# Reading a nanobody interface with a DUF497 protein

The starting design is a nanobody, a single antibody domain, that lies with its CDR3 loop along a strand of the target, a bacterial protein containing the DUF497 domain. The binding changes described here, like the structures, are computed by a model from predicted interfaces and are not measured.

Target sequence: MLFLYHLDVEFEFDPQKNETNKEKHSIDFETVKKLWAGFSVEFAVEHPIENRFAIIGKIEGKFYTAIYTLREERIRIISCRRSRTKEIKLYEKNFQKTKNT

Starting nanobody: QVQLQESGGGLVQPGGSLRLSCAASGRIPSDNYMSWFRQAPGKEREFVAVAGSIGGYTFYADSVQGRFTVSRDDAKNTVYLQMNSLKPEDTAVYYCAIKILLDDGIFVTYWGQGTQVTVSS

Residues are numbered sequentially along each chain, without an antibody numbering scheme.

The nanobody's Phe107 and Thr109 form backbone hydrogen bonds with the target's Glu42 and Ser40, much as neighbouring strands do in a sheet. Its Val108, Tyr110 and Trp111 cover an adjoining target surface that includes Ala37, Gly38, Phe39, Val41 and Asn94. The target's N-terminal segment, from Leu2 to Leu7, rests against a largely aromatic face of the nanobody that includes Tyr33, Phe37, Phe47, Tyr57 and Phe59.

Each design below adds edits to the parent sequence, meaning the best design so far, and is compared with it. All edits are in the nanobody.

## CDR3 and the target strand

The first design is Lys99→Arg + Phe107→Arg, and its predicted affinity falls sharply. In the parent, Lys99 forms a salt bridge with the target's Glu42 and lies against Phe3 and Tyr5, while Phe107 touches Phe3 and Glu42. The model cannot place the edited nanobody reliably, so there are no new contacts to read. This design alone cannot tell us which arginine is responsible, and neither is kept.

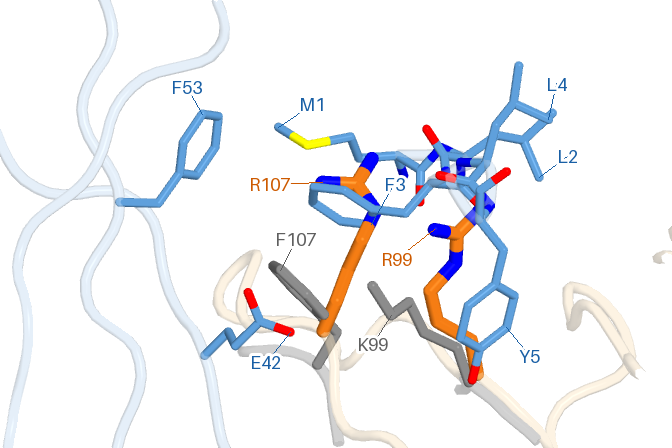
Lys99→Arg + Phe107→Arg, laid onto the parent's pose near the target's Phe3, Tyr5 and Glu42, with old side chains gray, new ones orange and target residues blue. Only one of the repeated predictions is pictured each time, with dashes for its possible hydrogen bonds; the text counts only contacts that most of the models share.

With Tyr110→Arg, the modelled interaction gets weaker. The tyrosine lies against the target's Phe39, Asn94 and Gln96 and hydrogen-bonds to the backbone of Asn94. No dependable pose emerges for the arginine version. A flexible, charged chain is probably a poor substitute for a flat ring beside Phe39, and Tyr110 stays.

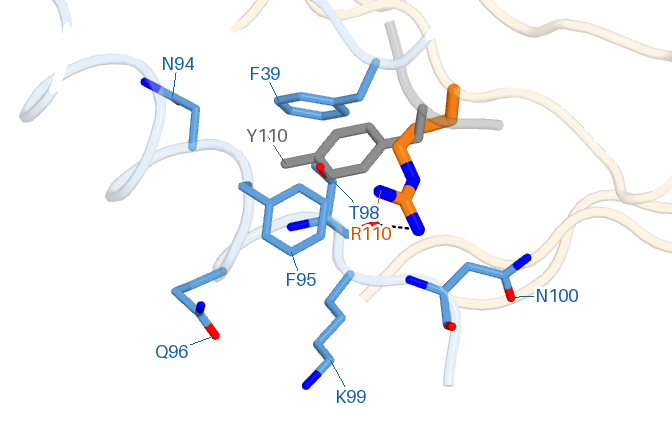
Tyr110→Arg beside the target's Phe39, Asn94 and Gln96.

Tyr33→Leu + Phe107→Arg is expected to help. The nanobody shifts, and position 33 in CDR1 goes from touching the target's Leu2 and Leu4 to touching Leu4 and Tyr5. Arg107 preserves the backbone pairing with Glu42 and the contact with Phe3. It adds salt bridges to the target's Asp8 and Glu42, along with hydrogen bonds to Tyr68 and the Phe3 backbone.

Elsewhere, the nanobody's Lys99 now pairs with Asp8 and its Phe47 reaches Val9, although Tyr110 loses its packing against Asn94. Arginine seems well suited here, with a long stem to lie along a ring and a positive tip for acidic neighbours. The credit cannot be divided between the edits, and both enter the parent sequence.

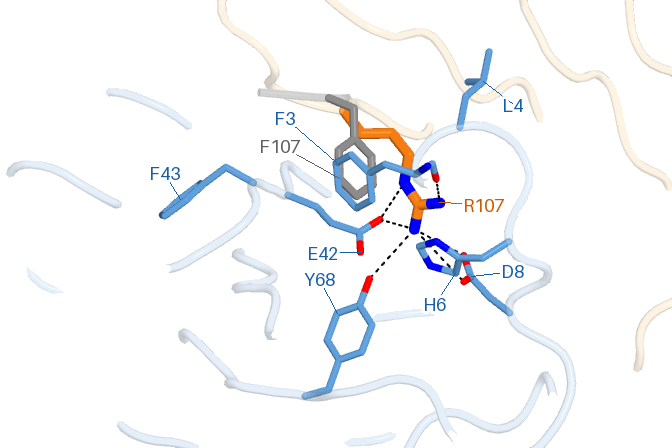
Phe107→Arg among the target's Phe3, Asp8, Glu42 and Tyr68.

Predicted affinity drops steeply with Phe59→Leu + Arg107→Glu. Phe59 in CDR2 rests on the target's Leu7, whereas the smaller leucine finds no lasting partner. Glu107 retains the backbone pairing but loses the salt bridges and puts a negative charge beside the target's Glu42. The pose moves, and the nanobody's Arg45, Phe47 and Lys99 lose contacts with Ala37, Val9 and Asp8, respectively. Charge repulsion and lost packing could both contribute. The parent is unchanged.

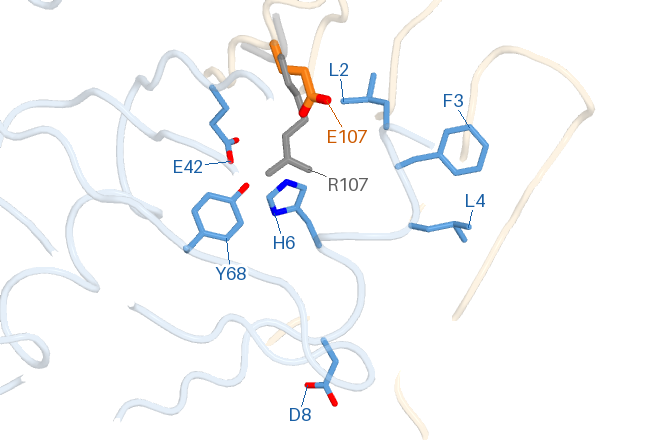
Arg107→Glu near the target's Phe3, Asp8 and Glu42.

On its own, Lys99→Arg is expected to hurt badly. The parent's lysine forms a salt bridge with the target's Asp8, and the edited design has no reliable docked position. Because the charge is the same, the likely difficulty is fitting arginine's longer reach and broader tip. That may also account for the first design, which carried this edit. Lys99 is retained.

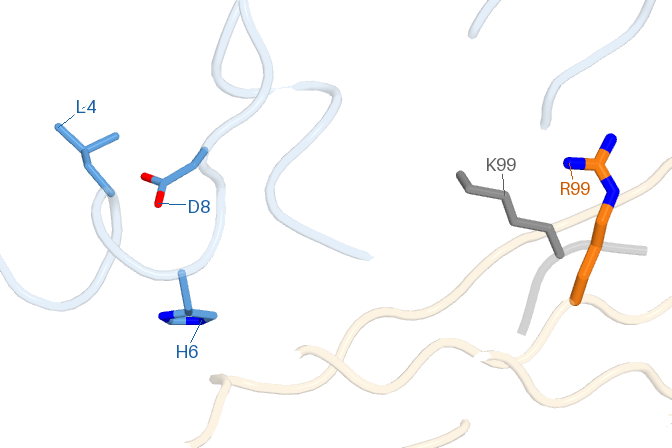
Lys99→Arg near the target's Leu4, His6 and Asp8.

## CDR2 and the N-terminal segment

The modelled interaction gets stronger with Phe59→Tyr. Both rings lie against the target's Leu7, and no new hydrogen bond appears, so the contacts do not explain the gain. Tyrosine may preserve the packing while offering a more polar edge to water. Tyr59 joins the parent sequence.

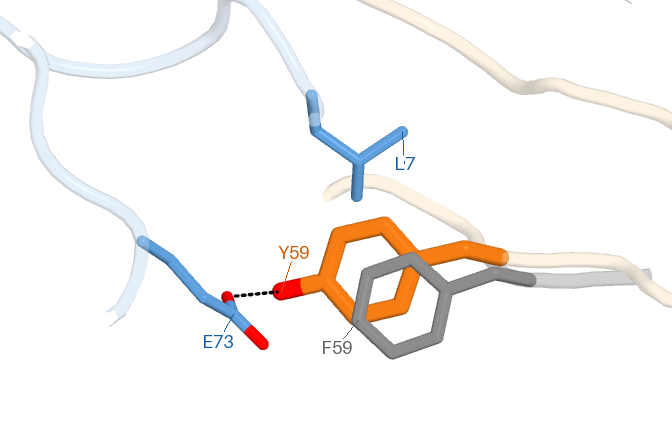
Phe59→Tyr with the target's Leu7 and Glu73.

Val50→Leu makes the modelled interaction much weaker. The valine only grazes the target's Leu7, yet the longer leucine gains no steady contact, and the nanobody's Tyr57 loses its hold on the target's Tyr5. A bulkier side chain here may disturb the surface that receives the N-terminal segment. The parent keeps valine.

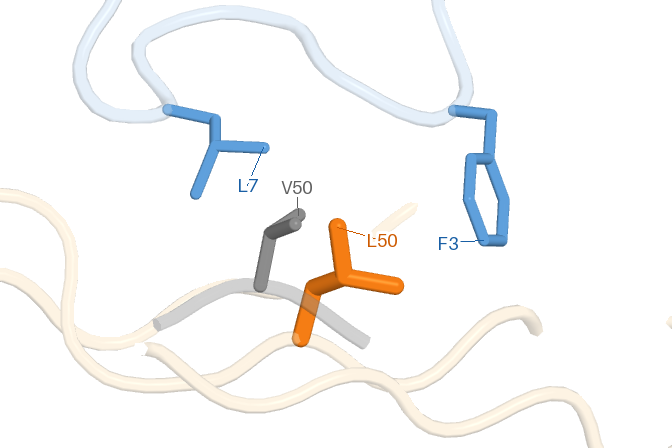
Val50→Leu near the target's Phe3 and Leu7.

## Along the CDR3 loop

For Leu102→Pro, predicted affinity falls a long way. Leucine makes only glancing contact with the target's Asn94, but with proline the model no longer settles on a complex. Proline restricts the backbone and removes its hydrogen-bond donor, so the cost plausibly comes from a change in the shape of CDR3. The edit is dropped.

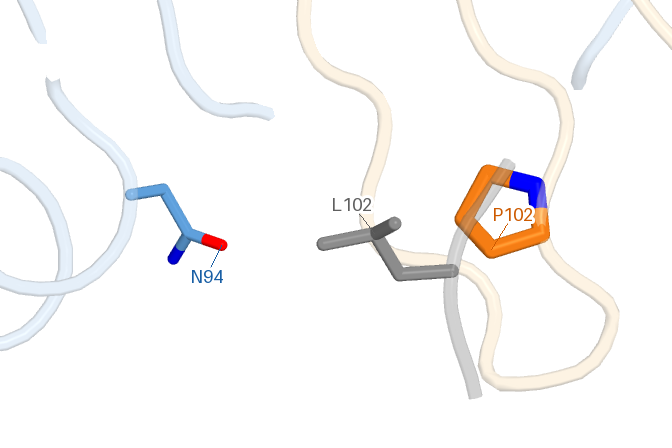
Leu102→Pro, laid onto the parent's pose near the target's Asn94.

Arg107→Ser is expected to hurt. In the current parent, the arginine lies against the target's Phe3, Leu4 and His6, hydrogen-bonds with Leu4 and His6, and forms a salt bridge with Glu42. Serine keeps only the backbone pairing with Glu42. This single edit shows that the side chain contributes beyond that pairing, probably through both reach and charge. Arg107 remains.

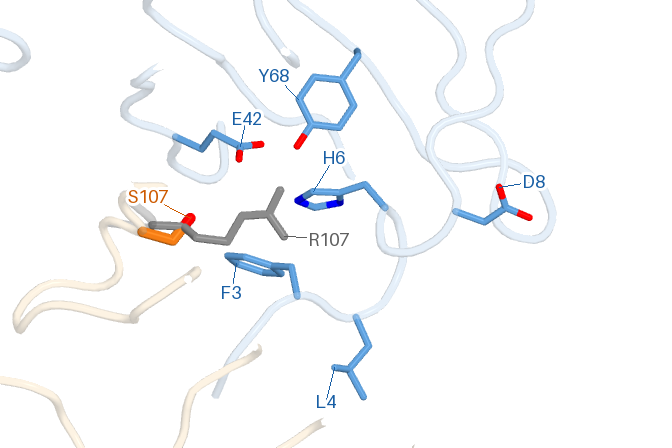
Arg107→Ser among the target's Phe3, Leu4, His6 and Glu42.

Together, Val108→Lys + Tyr110→Glu greatly weaken the modelled interaction. Val108 nestles against the target's Phe39, Val41 and Asn94, while Tyr110 touches Phe39 and Gln96 and bonds to the Asn94 backbone. The charged pair yields no trustworthy pose. Burying charges on this partly hydrophobic patch is probably costly, in line with the earlier Tyr110→Arg, though the separate effects are unknown. Neither edit is carried forward.

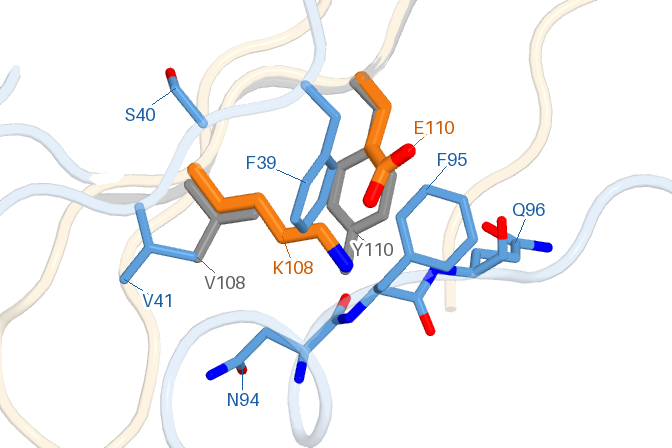
Val108→Lys + Tyr110→Glu, laid onto the parent's pose by the target's Phe39, Val41, Asn94 and Gln96.

## Around the target's Tyr5 and Ser40

Asp31→Tyr in CDR1 brings a large fall in predicted affinity. The aspartate touches the target's Leu4 and hydrogen-bonds to Tyr5. With tyrosine, the nanobody's placement becomes uncertain. A large ring may crowd a spot that suits a short hydrogen-bond acceptor, and Asp31 is kept.

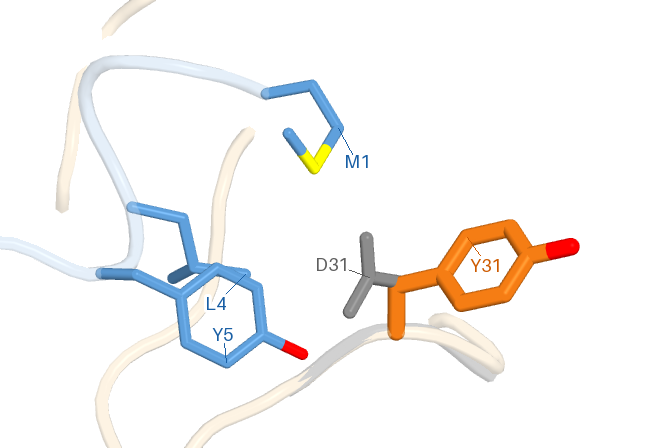
Asp31→Tyr, laid onto the parent's pose beside the target's Leu4 and Tyr5.

The modelled interaction weakens with Tyr57→Leu + Thr109→Ser. Leu57 still touches the target's Tyr5, as the tyrosine did. Ser109 keeps the backbone pairing with the target's Ser40 and even adds a hydrogen bond to that residue. These contacts do not account for the loss, which could reflect a smaller packing surface at 57, a more flexible strand at 109, or both. The parent stands.

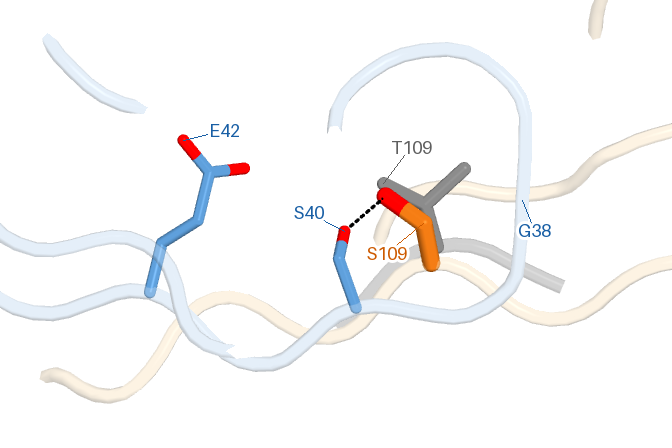
Thr109→Ser near the target's Gly38, Ser40 and Glu42.

Ser53→His is expected to hurt considerably. This small CDR2 residue just brushes the target's Tyr5, and the histidine version cannot be docked with any certainty. As at position 31, there may be too little room for a ring near Tyr5. Serine stays.

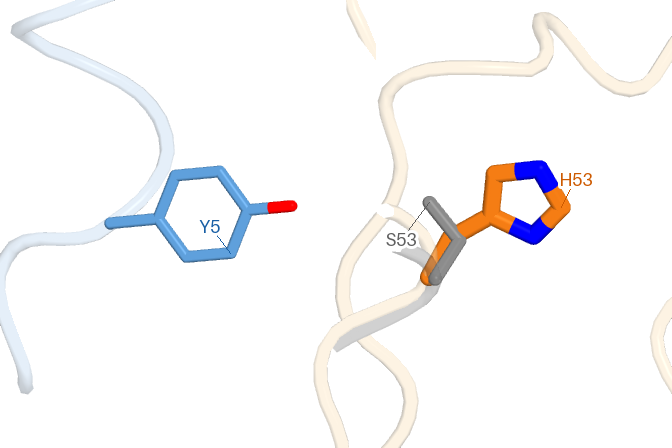
Ser53→His, laid onto the parent's pose near the target's Tyr5.

## CDR3 near the target's Phe3 and Glu42

Predicted affinity rises with Gly105→Lys. Glycine sits at the fringe of the interface, in faint contact with the target's Phe3, Glu42 and Phe43. Lysine is similarly peripheral, adding only a light touch on Ala44 and no salt bridge. Longer-range attraction to Glu42 or a less flexible loop might help, but the contacts leave the reason open. Lys105 becomes part of the parent sequence.

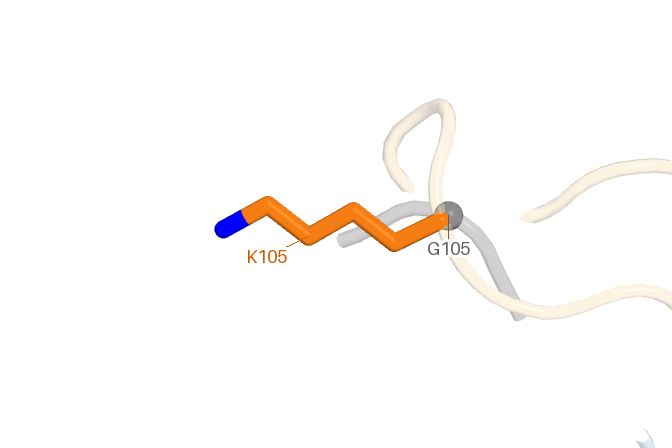
Gly105→Lys, with no target residue close enough to be drawn.

With Leu101→Arg, the modelled interaction gets far weaker. The leucine sits against the target's Phe3 and Leu4, and the arginine design has no well-defined pose. Although positive charge is favored at nearby positions, this one appears to need a hydrophobic side chain to meet its hydrophobic partners. Leu101 is retained.

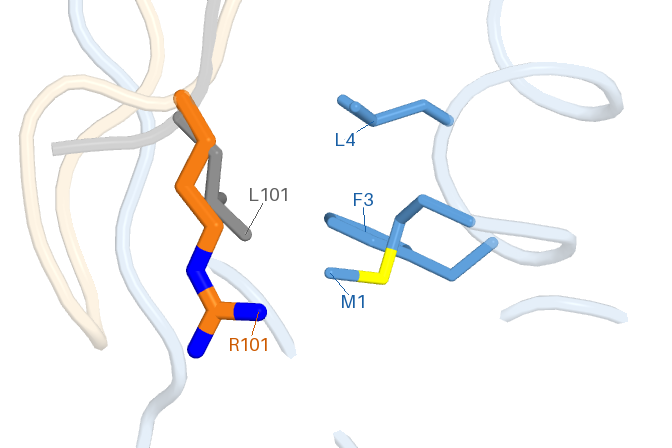
Leu101→Arg near the target's Met1, Phe3 and Leu4.

Thr109→Ala lowers predicted affinity substantially. The backbone pairing with the target's Ser40 survives. The nanobody even gains contacts elsewhere, with Asp31 touching Leu4, Arg45 touching Ala37 and Arg107 forming a salt bridge to Asp8, so the contacts do not explain the result. Threonine's branched side chain favors an extended strand, and losing that preference would fit both this design and the one containing Ser109. The edit is discarded.

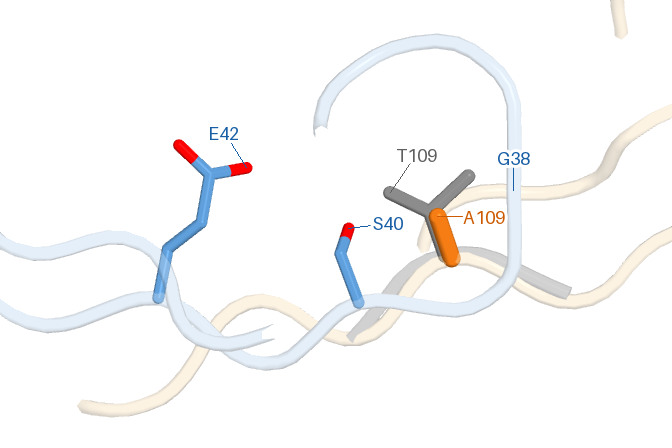
Thr109→Ala near the target's Gly38, Ser40 and Glu42.

## What this target wants from a binder

The best design overall carries Tyr33→Leu + Phe59→Tyr + Gly105→Lys + Phe107→Arg. Its predicted affinity is far higher than that of the starting design, and the model is confident in its interface.

Final nanobody: QVQLQESGGGLVQPGGSLRLSCAASGRIPSDNLMSWFRQAPGKEREFVAVAGSIGGYTYYADSVQGRFTVSRDDAKNTVYLQMNSLKPEDTAVYYCAIKILLDDKIRVTYWGQGTQVTVSS

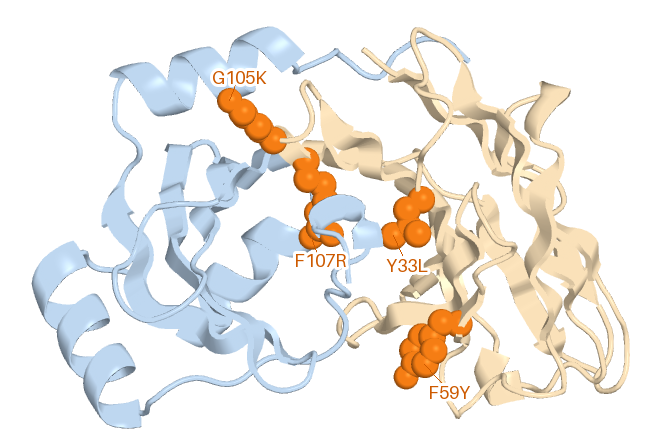
The whole final complex, with the target pale blue, the nanobody pale orange and the side chains that differ from the start as orange spheres.

The predictions favor a CDR3 that pairs with the target's strand at Ser40 and Glu42, with threonine at nanobody position 109. They favor arginine at 107, where it bridges to Glu42 and bonds to the backbone of Phe3, Leu4 and His6. Lysine is preferred at 99, facing the target's Asp8, and improves on glycine at the peripheral position 105.

Around these charges, the favored design uses hydrophobic and aromatic side chains. Its Leu101 meets the target's Phe3 and Leu4, Leu33 and Tyr57 meet Tyr5, Tyr59 meets Leu7, and Phe47 meets Val9. Val108 and Tyr110 cover the target's Phe39, with Trp111 alongside at Ala37 and Gly38. The short, polar Asp31 supplies a hydrogen bond to Tyr5.

The predictions argue against extra bulk at nanobody positions 31, 50 and 53, arginine at 99, 101 or 110, and proline at 102. Designs with an acid at 107 or charges at both 108 and 110 also fare poorly, though those edits never appear alone. Throughout, the model favors side chains suited to their particular site, and a matching charge or an added contact does not guarantee a better design.